Interviewer: The target is a GlcG/HbpS family heme-binding protein from Pseudomonadota: MSDQVVQTYPTISLSAAEAVLDAATDAAAEQNVHVSIAVVDRGGHLVAFRRMDGGVSGGVDGALGKAVSCSKFESSMVEFSEKAREQSWIGDLPGMIPLGGAEPLKLDDELVGAVAVSGADEPEEQVVAEAAVKAFHAQG

The starting design is a 64-residue minibinder: SVESIEQVELGSPDFDYYFERLLENGYPDLDEEEARMAFLIKSDGVERVYFFFRDGSIYKVRVN

A model of the two together, with the target as the first chain:
Amino acid sequence: MSDQVVQTYPTISLSAAEAVLDAATDAAAEQNVHVSIAVVDRGGHLVAFRRMDGGVSGGVDGALGKAVSCSKFESSMVEFSEKAREQSWIGDLPGMIPLGGAEPLKLDDELVGAVAVSGADEPEEQVVAEAAVKAFHAQG
Amino acid sequence: SVESIEQVELGSPDFDYYFERLLENGYPDLDEEEARMAFLIKSDGVERVYFFFRDGSIYKVRVN
């Protein structure tokens, strides 16, 4: 078993990523915000992306950047943002974007991707990201 | 959820212990003196140490 030349890991499907985007879009509309939403795979590469009409252009790079950071550290970025206020060096870690609105997507405690939301205030982005995570788990 | 994030001081006994775990976990040729930064994340019962090297490479190892 441990002698394999390659390892395999689960990663999010496009179909699941599109469902995540739909749930996030609906949650953003309910919050009356216009955002960009990025879904990346286990390796941090873009699978699906959506920019709502009215979303600021800075949110495009922000959503992708936060999603990649979230996948690299396999953890909620809002929790890193809280830690960064206490320990400022966290923000200096290579590849770290310690801003809320980005959540890992996990199946049976294994990372399969991440979702991030950018273009509004952090509390609204976090609500949208959490709705996306909830929709991801509902597919299982 | 993230329970803690701690910087691991280079050259400390804890750093040496964690670096040995990294070597044992598939990276036996890494040079400890090339590490510039390390930190420990405890999240959801898993503890991982991330090592940042001078050449920009990043390695991680589960330590529990």
């Amino acid at each position: 078993m441990s002698d394999q030349v390659v390892q395999t890991y689960p990663t999010i499907s496009l179909s699941a990523a599109e469902a995540v985007l739909d749930a996030a879009t609906d949650a953003a509309a309910e919050q009356n915000v216009h955002v960009s939403i990025a879904v990346v795979d286990r390796g941090g590469h873009l699978v699906a992306f959506r920019r709502m009409d009215g979303g600021v252009s800075g949110g495009v790079d922000g959503a992708l950047g936060k999603a990649v950071s979230c996948s690299k550290f396999e953890s909620s970025m809002v929790e890193f943002s809280e830690k960064a206020r206490e320990q400022s060096w966290i923000g200096d870690l290579p590849g770290m974007i310690p801003l809320g609105g980005a959540e890992p997507l996990k199946l049976d405690d294994e990372l399969v991707g991440a979702v991030a939301v950018s273009g509004a205030d952090e509390p609204e982005e976090q609500v949208v990201a959490e709705a996306a995570v909830k929709a991801f788990h509902a597919q299982g | 959820s993230v329970e803690s994030i701690e910087q691991v001081e280079l050259g400390s006994p804890d750093f040496d212990y964690y670096f040995e775990r990294l070597l044992e976990n598939g990276y036996p040729d890494l040079d400890e003196e090339e590490a510039r930064m390390a930190f420990l994340i405890k999240s959801d019962g898993v503890e991982r140490v991330y090592f940042f090297f001078r050449d920009g490479s990043i390695y991680k190892v589960r330590v529990n």

Where do they meet?

Designer: Every structure and binding effect here is predicted, not measured. The binder's strands cover a mostly helical hydrophobic patch formed by target F73, F80, W89, I90, L93 and P94. Target E74 offers salt bridges, while E79, K83 and Q87 take part in backbone hydrogen bonds.

Interviewer: Binder Y50, in strand 3, rests against target F73. Is Y50F a gain, loss or wash?

Designer: A predicted loss, with no reliable bound arrangement. Only the hydroxyl is removed, so it may help anchor this design.

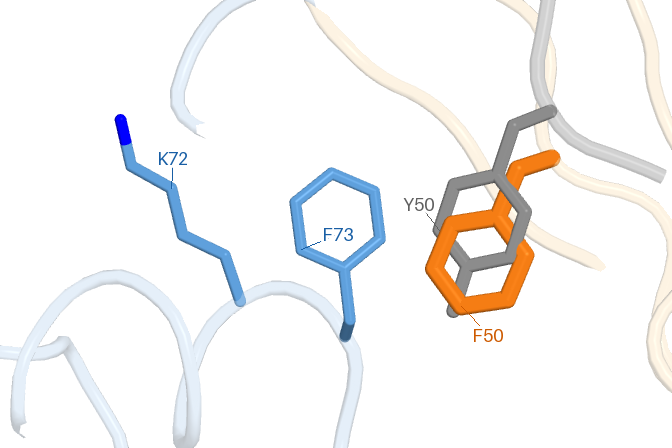
Y50F beside target K72 and F73, with the old side chain gray, the new one orange and target residues blue. Dashes in these pictures mark polar contacts in a single prediction; only those that persist from model to model count as bonds in the text.

Interviewer: Binder S1, at the N-terminus, grazes target E79. How would you characterise S1V?

Designer: Unfavourable: predicted binding suffers, and placement becomes uncertain. Valine may suit this polar edge less well than serine.

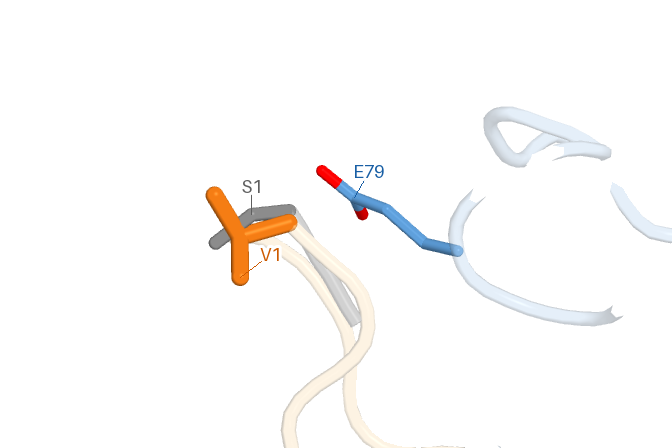
S1V near target E79.

Interviewer: Binder loop residue V2 touches target E79 and makes a backbone hydrogen bond to it. Does V2H leave affinity intact?

Designer: No, predicted affinity drops, and no clear pose emerges. A polar ring may fit poorly where an aliphatic side chain sits.

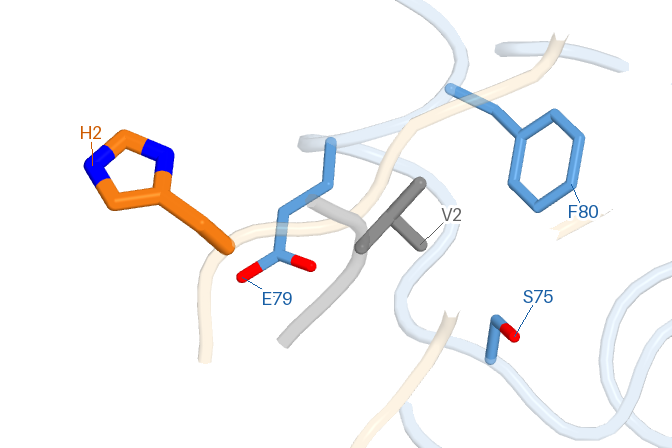
V2H overlaid on the earlier pose, with target S75, E79 and F80.

Interviewer: Binder Q7 in strand 1 meets target W89, and M37 in strand 2 meets target L93. Q7P with M37R: gain, loss or wash?

Designer: A computed loss, without a dependable pose. Proline could disrupt the strand, but neither mutation is isolated.

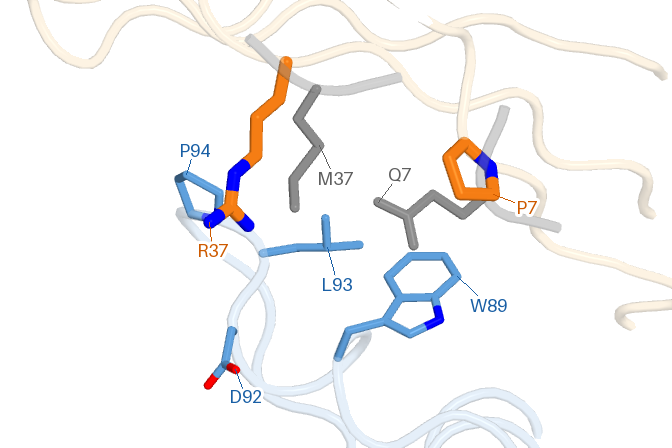
M37R and Q7P with target W89, D92, L93 and P94.

Interviewer: In strand 3, binder Y50 contacts target F73, and binder F52 covers target L93 and P94. Characterise Y50S with F52Y.

Designer: Unfavourable: modelled binding weakens, and docking is uncertain. Removing one ring or making the other more polar could erode hydrophobic packing.

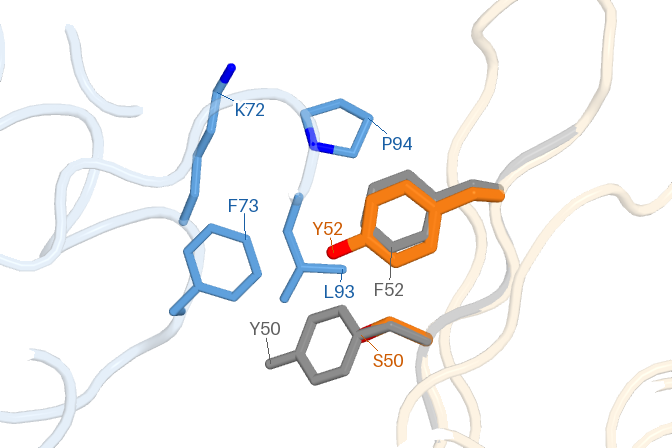
F52Y and Y50S overlaid on the earlier pose, with target K72, F73, L93 and P94.

Interviewer: Does affinity survive I5F, Q7V, I41Y and R48H together?

Designer: Binder I5, in strand 1, nestles among target F80, K83, W89 and I90, with a backbone hydrogen bond to Q87. Binder Q7 touches target W89, I41 in strand 2 touches target F80, and R48 in strand 3 pairs with target E74. With these replaced, predicted affinity drops and no convincing complex forms. Crowding or a lost salt bridge could be responsible.

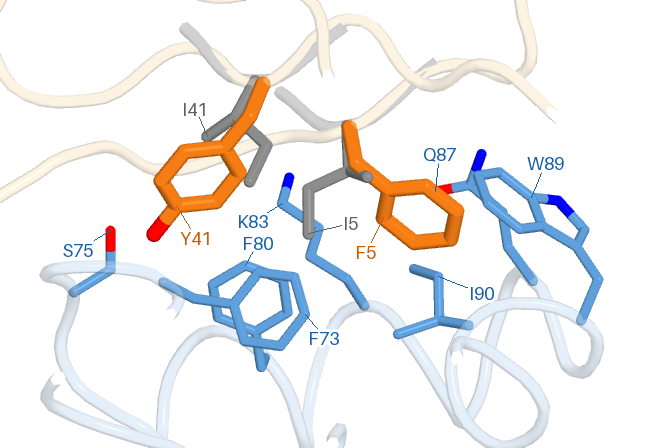
I5F and I41Y overlaid on the earlier pose, with target residues including F80, K83, W89 and I90.

Interviewer: Back to binder Y50, against target F73. Y50I: gain, loss or wash?

Designer: A predicted loss, with the pose unresolved. Isoleucine is hydrophobic but may not replace contact between aromatic rings.

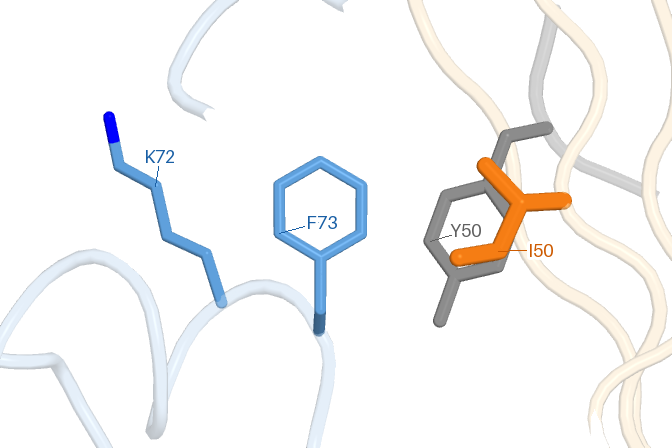
Y50I beside target K72 and F73.

Interviewer: Binder E6, in strand 1, brushes target W89, while binder M37 leans on target L93. What is the effect of E6M with M37F?

Designer: Unfavourable: expected binding suffers, and the binder has no settled position. Extra hydrophobicity is apparently not enough, though either mutation could be at fault.

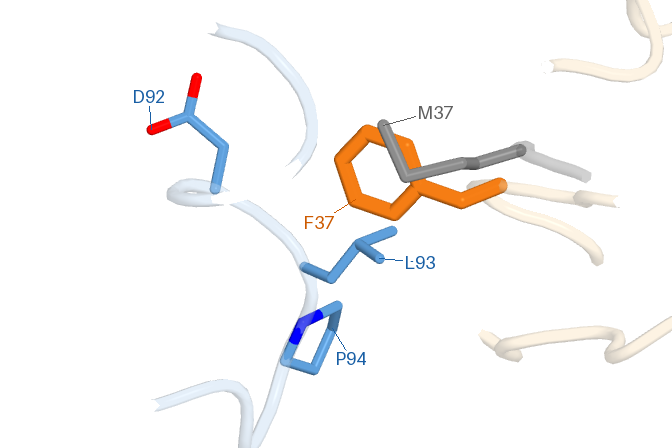
M37F near target D92, L93 and P94.

Interviewer: Does Y50K, replacing the binder's ring against target F73, preserve affinity?

Designer: No, computed affinity falls, without a trustworthy pose. A charged, flexible chain probably suits that aromatic surface poorly. The starting design remains the current lead.

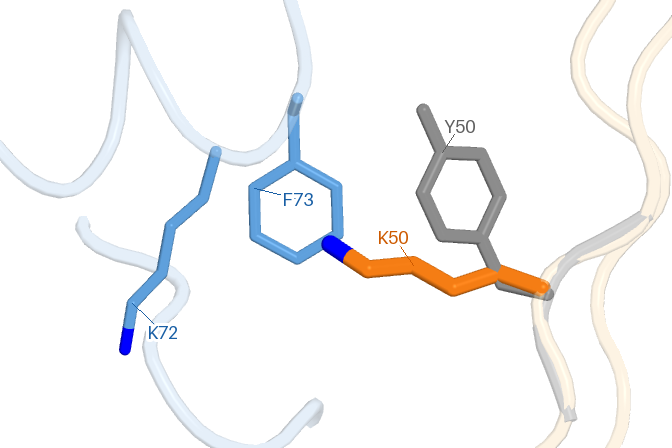
Y50K overlaid on the earlier pose, with target K72 and F73.

Interviewer: Binder Q7 touches target W89, and binder F39, in strand 2, spans target F73, W89 and L93. Q7K with F39I: gain, loss or wash?

Designer: A predicted gain, making this variant the current lead. K7 still lies against target W89, I39 keeps W89 and L93 but releases F73, and binder V2 gains target K83. Lysine may favour tryptophan's electron-rich ring, or the smaller isoleucine may let the sheet settle. Their contributions cannot be separated.

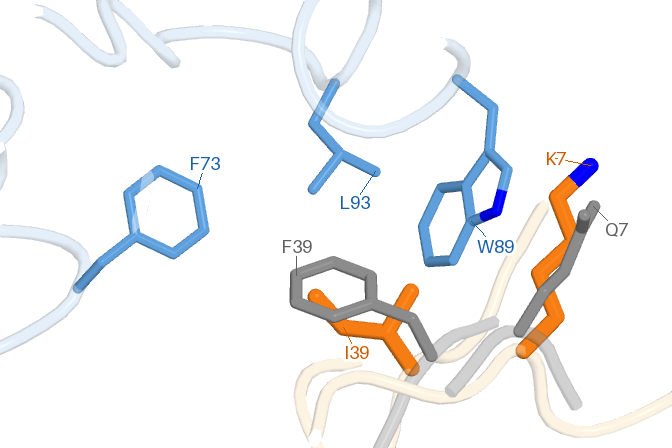
F39I and Q7K with target F73, W89 and L93.

Interviewer: Binder V2 now contacts target E79, F80 and K83. Characterise V2I.

Designer: Favourable: predicted binding improves. I2 keeps those contacts and the backbone hydrogen bond, and also reaches target S75. Unlike histidine, it adds bulk while staying aliphatic, which probably fills the space better. It joins the current lead.

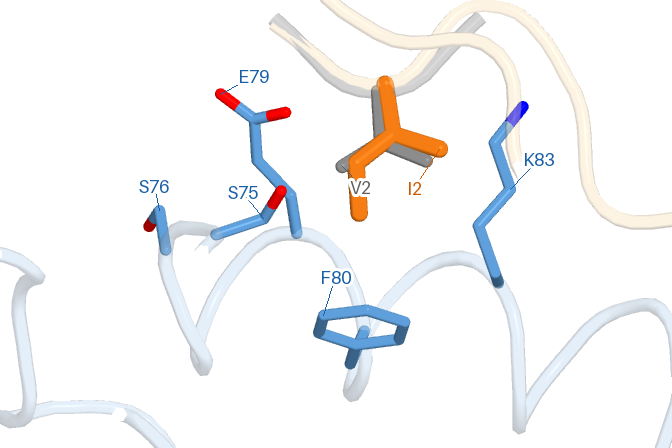
V2I with target S75, S76, E79, F80 and K83.

Interviewer: Do A35V, R36T, M37R and Y50F together leave affinity intact?

Designer: Binder A35, in a loop, and R36, in strand 2, have no lasting target contact. Binder M37 now only skims target L93, while Y50 lies against target F73 and hydrogen-bonds to the backbone of K72 and F73. Predicted affinity actually increases, and all four mutations carry forward.

V35 and T36 stay off the target, R37 skims its D92 and L93, and F50 keeps the F73 contact without the hydrogen bonds. Arginine may complement D92's negative charge, but no single mutation earns the credit. Y50F alone scores worse in the starting design, so its cost is either outweighed here or dependent on its surroundings.

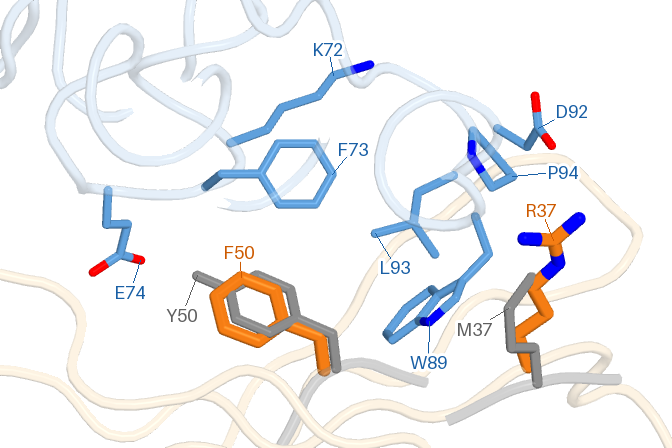
Y50F and M37R with target residues including K72, F73, D92 and L93.

Interviewer: Binder V46, in strand 3, has no stable target contact. V46I: gain, loss or wash?

Designer: A predicted wash. Isoleucine finds no steady partner either, which probably explains it. The current lead keeps valine.

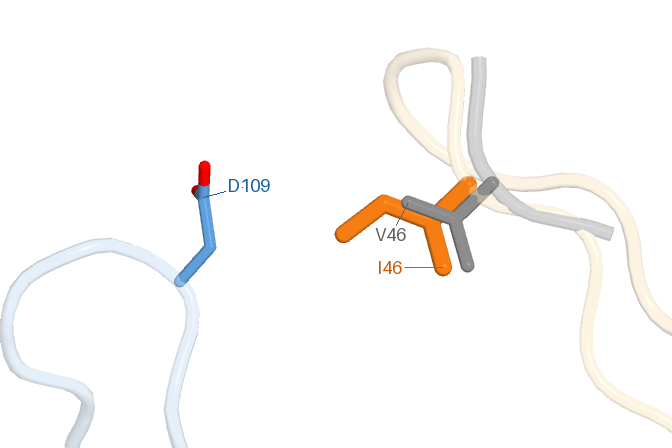
V46I with target D109.

Interviewer: Binder I5 sits among target F80, K83, W89 and I90, with its backbone bond to Q87. Characterise I5W.

Designer: Strongly unfavourable: modelled binding suffers badly, and no credible pose remains. Tryptophan is probably too large for this niche, so I5 stays.

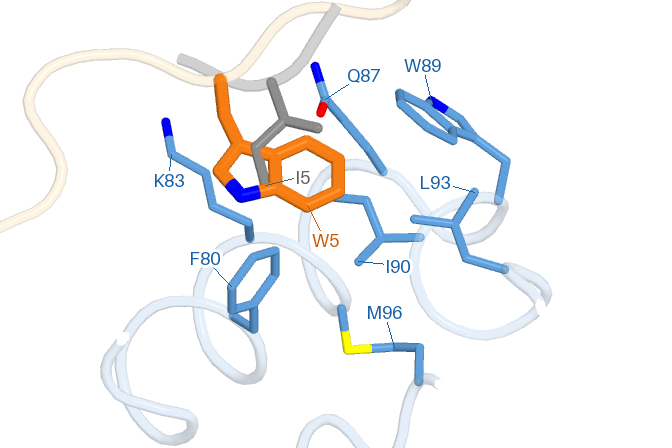
I5W with target residues including F80, K83, Q87, W89 and I90.

Interviewer: Binder N25, in helix 1, lightly contacts the target's own Q7. Does N25H leave affinity intact?

Designer: Yes, predicted affinity is about the same. Histidine makes a similarly glancing contact, probably too faint to matter, and is not kept.

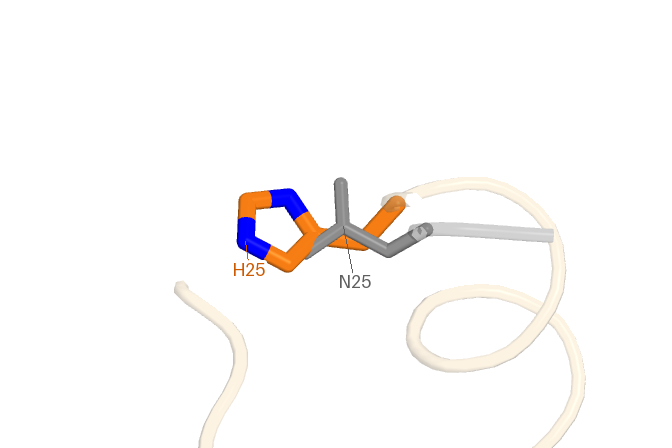
N25H, with no target residue close enough to draw.

Interviewer: Binder S43, in strand 2, just reaches target S75. S43E: gain, loss or wash?

Designer: A computed gain, and it enters the current lead. The longer glutamate hydrogen-bonds to target S75, and binder I58, in strand 4, now meets target K72. These gains apparently outweigh placing a negative charge near target E79.

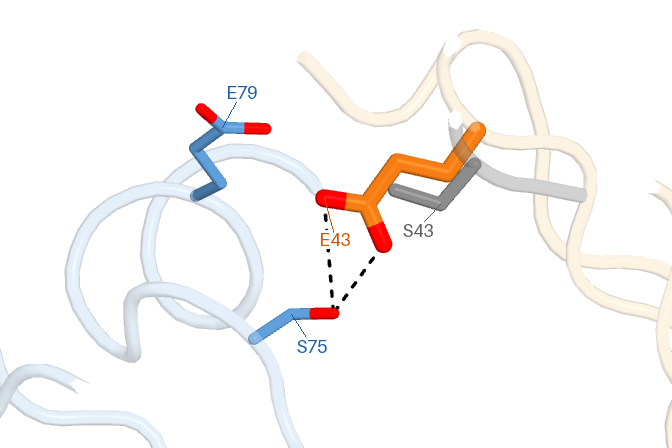
S43E with target S75 and E79.

Interviewer: Binder E6 only brushes target W89. How would you characterise E6P?

Designer: Strongly unfavourable: predicted binding is far weaker, so E6 stays. P6 has no steady contact, binder I5 loses target W89, and binder I58 loses target K72. Proline restricts the backbone and lacks an amide hydrogen, so it may distort strand 1 and shift the sheet.

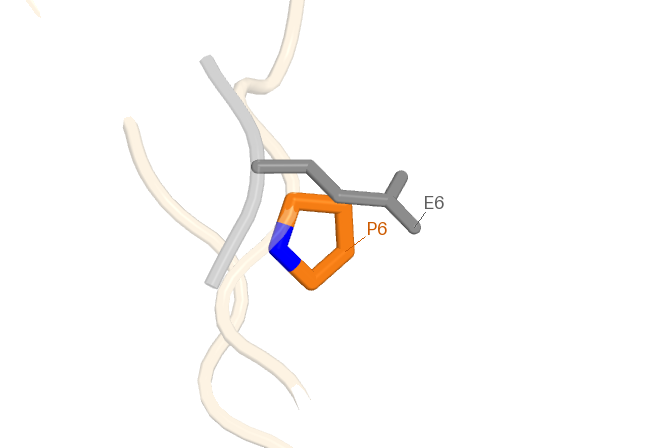
E6P, with no target residue close enough to draw.

Interviewer: Which design is best overall?

Designer: The variant carrying V2I, Q7K, A35V, R36T, M37R, F39I, S43E and Y50F. It has a confidently modelled interface and is predicted to bind far better than the start: SIESIEKVELGSPDFDYYFERLLENGYPDLDEEEVTRAILIKEDGVERVFFFFRDGSIYKVRVN

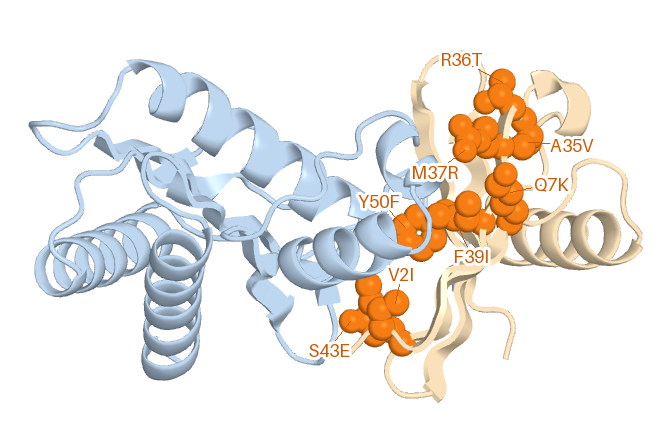
The final complex, with the target pale blue, the binder pale orange and side chains that differ from the start as orange spheres.

Interviewer: What does this target want from a binder?

Designer: The predictions favour a sheet presenting medium-sized aliphatic side chains. Isoleucines at binder positions 2, 5, 39 and 41 cover the patch around target F80, W89 and L93. Aromatic rings at binder 50 and 52 meet target F73, with 52 also covering L93 and P94.

Around that core, binder R48 and K60 form salt bridges with target E74, binder E43 hydrogen-bonds to target S75, and binder K7 and I58 rest on target W89 and K72 respectively. Backbone hydrogen bonds tie binder positions 2, 3 and 5 to target E79, K83 and Q87. Several of these preferences rest on contacts or grouped mutations alone.

The predictions argue against proline in the binder's strand 1, even where contact is slight, and against large rings at position 5, histidine at 2, valine at 1 and non-aromatic residues at 50.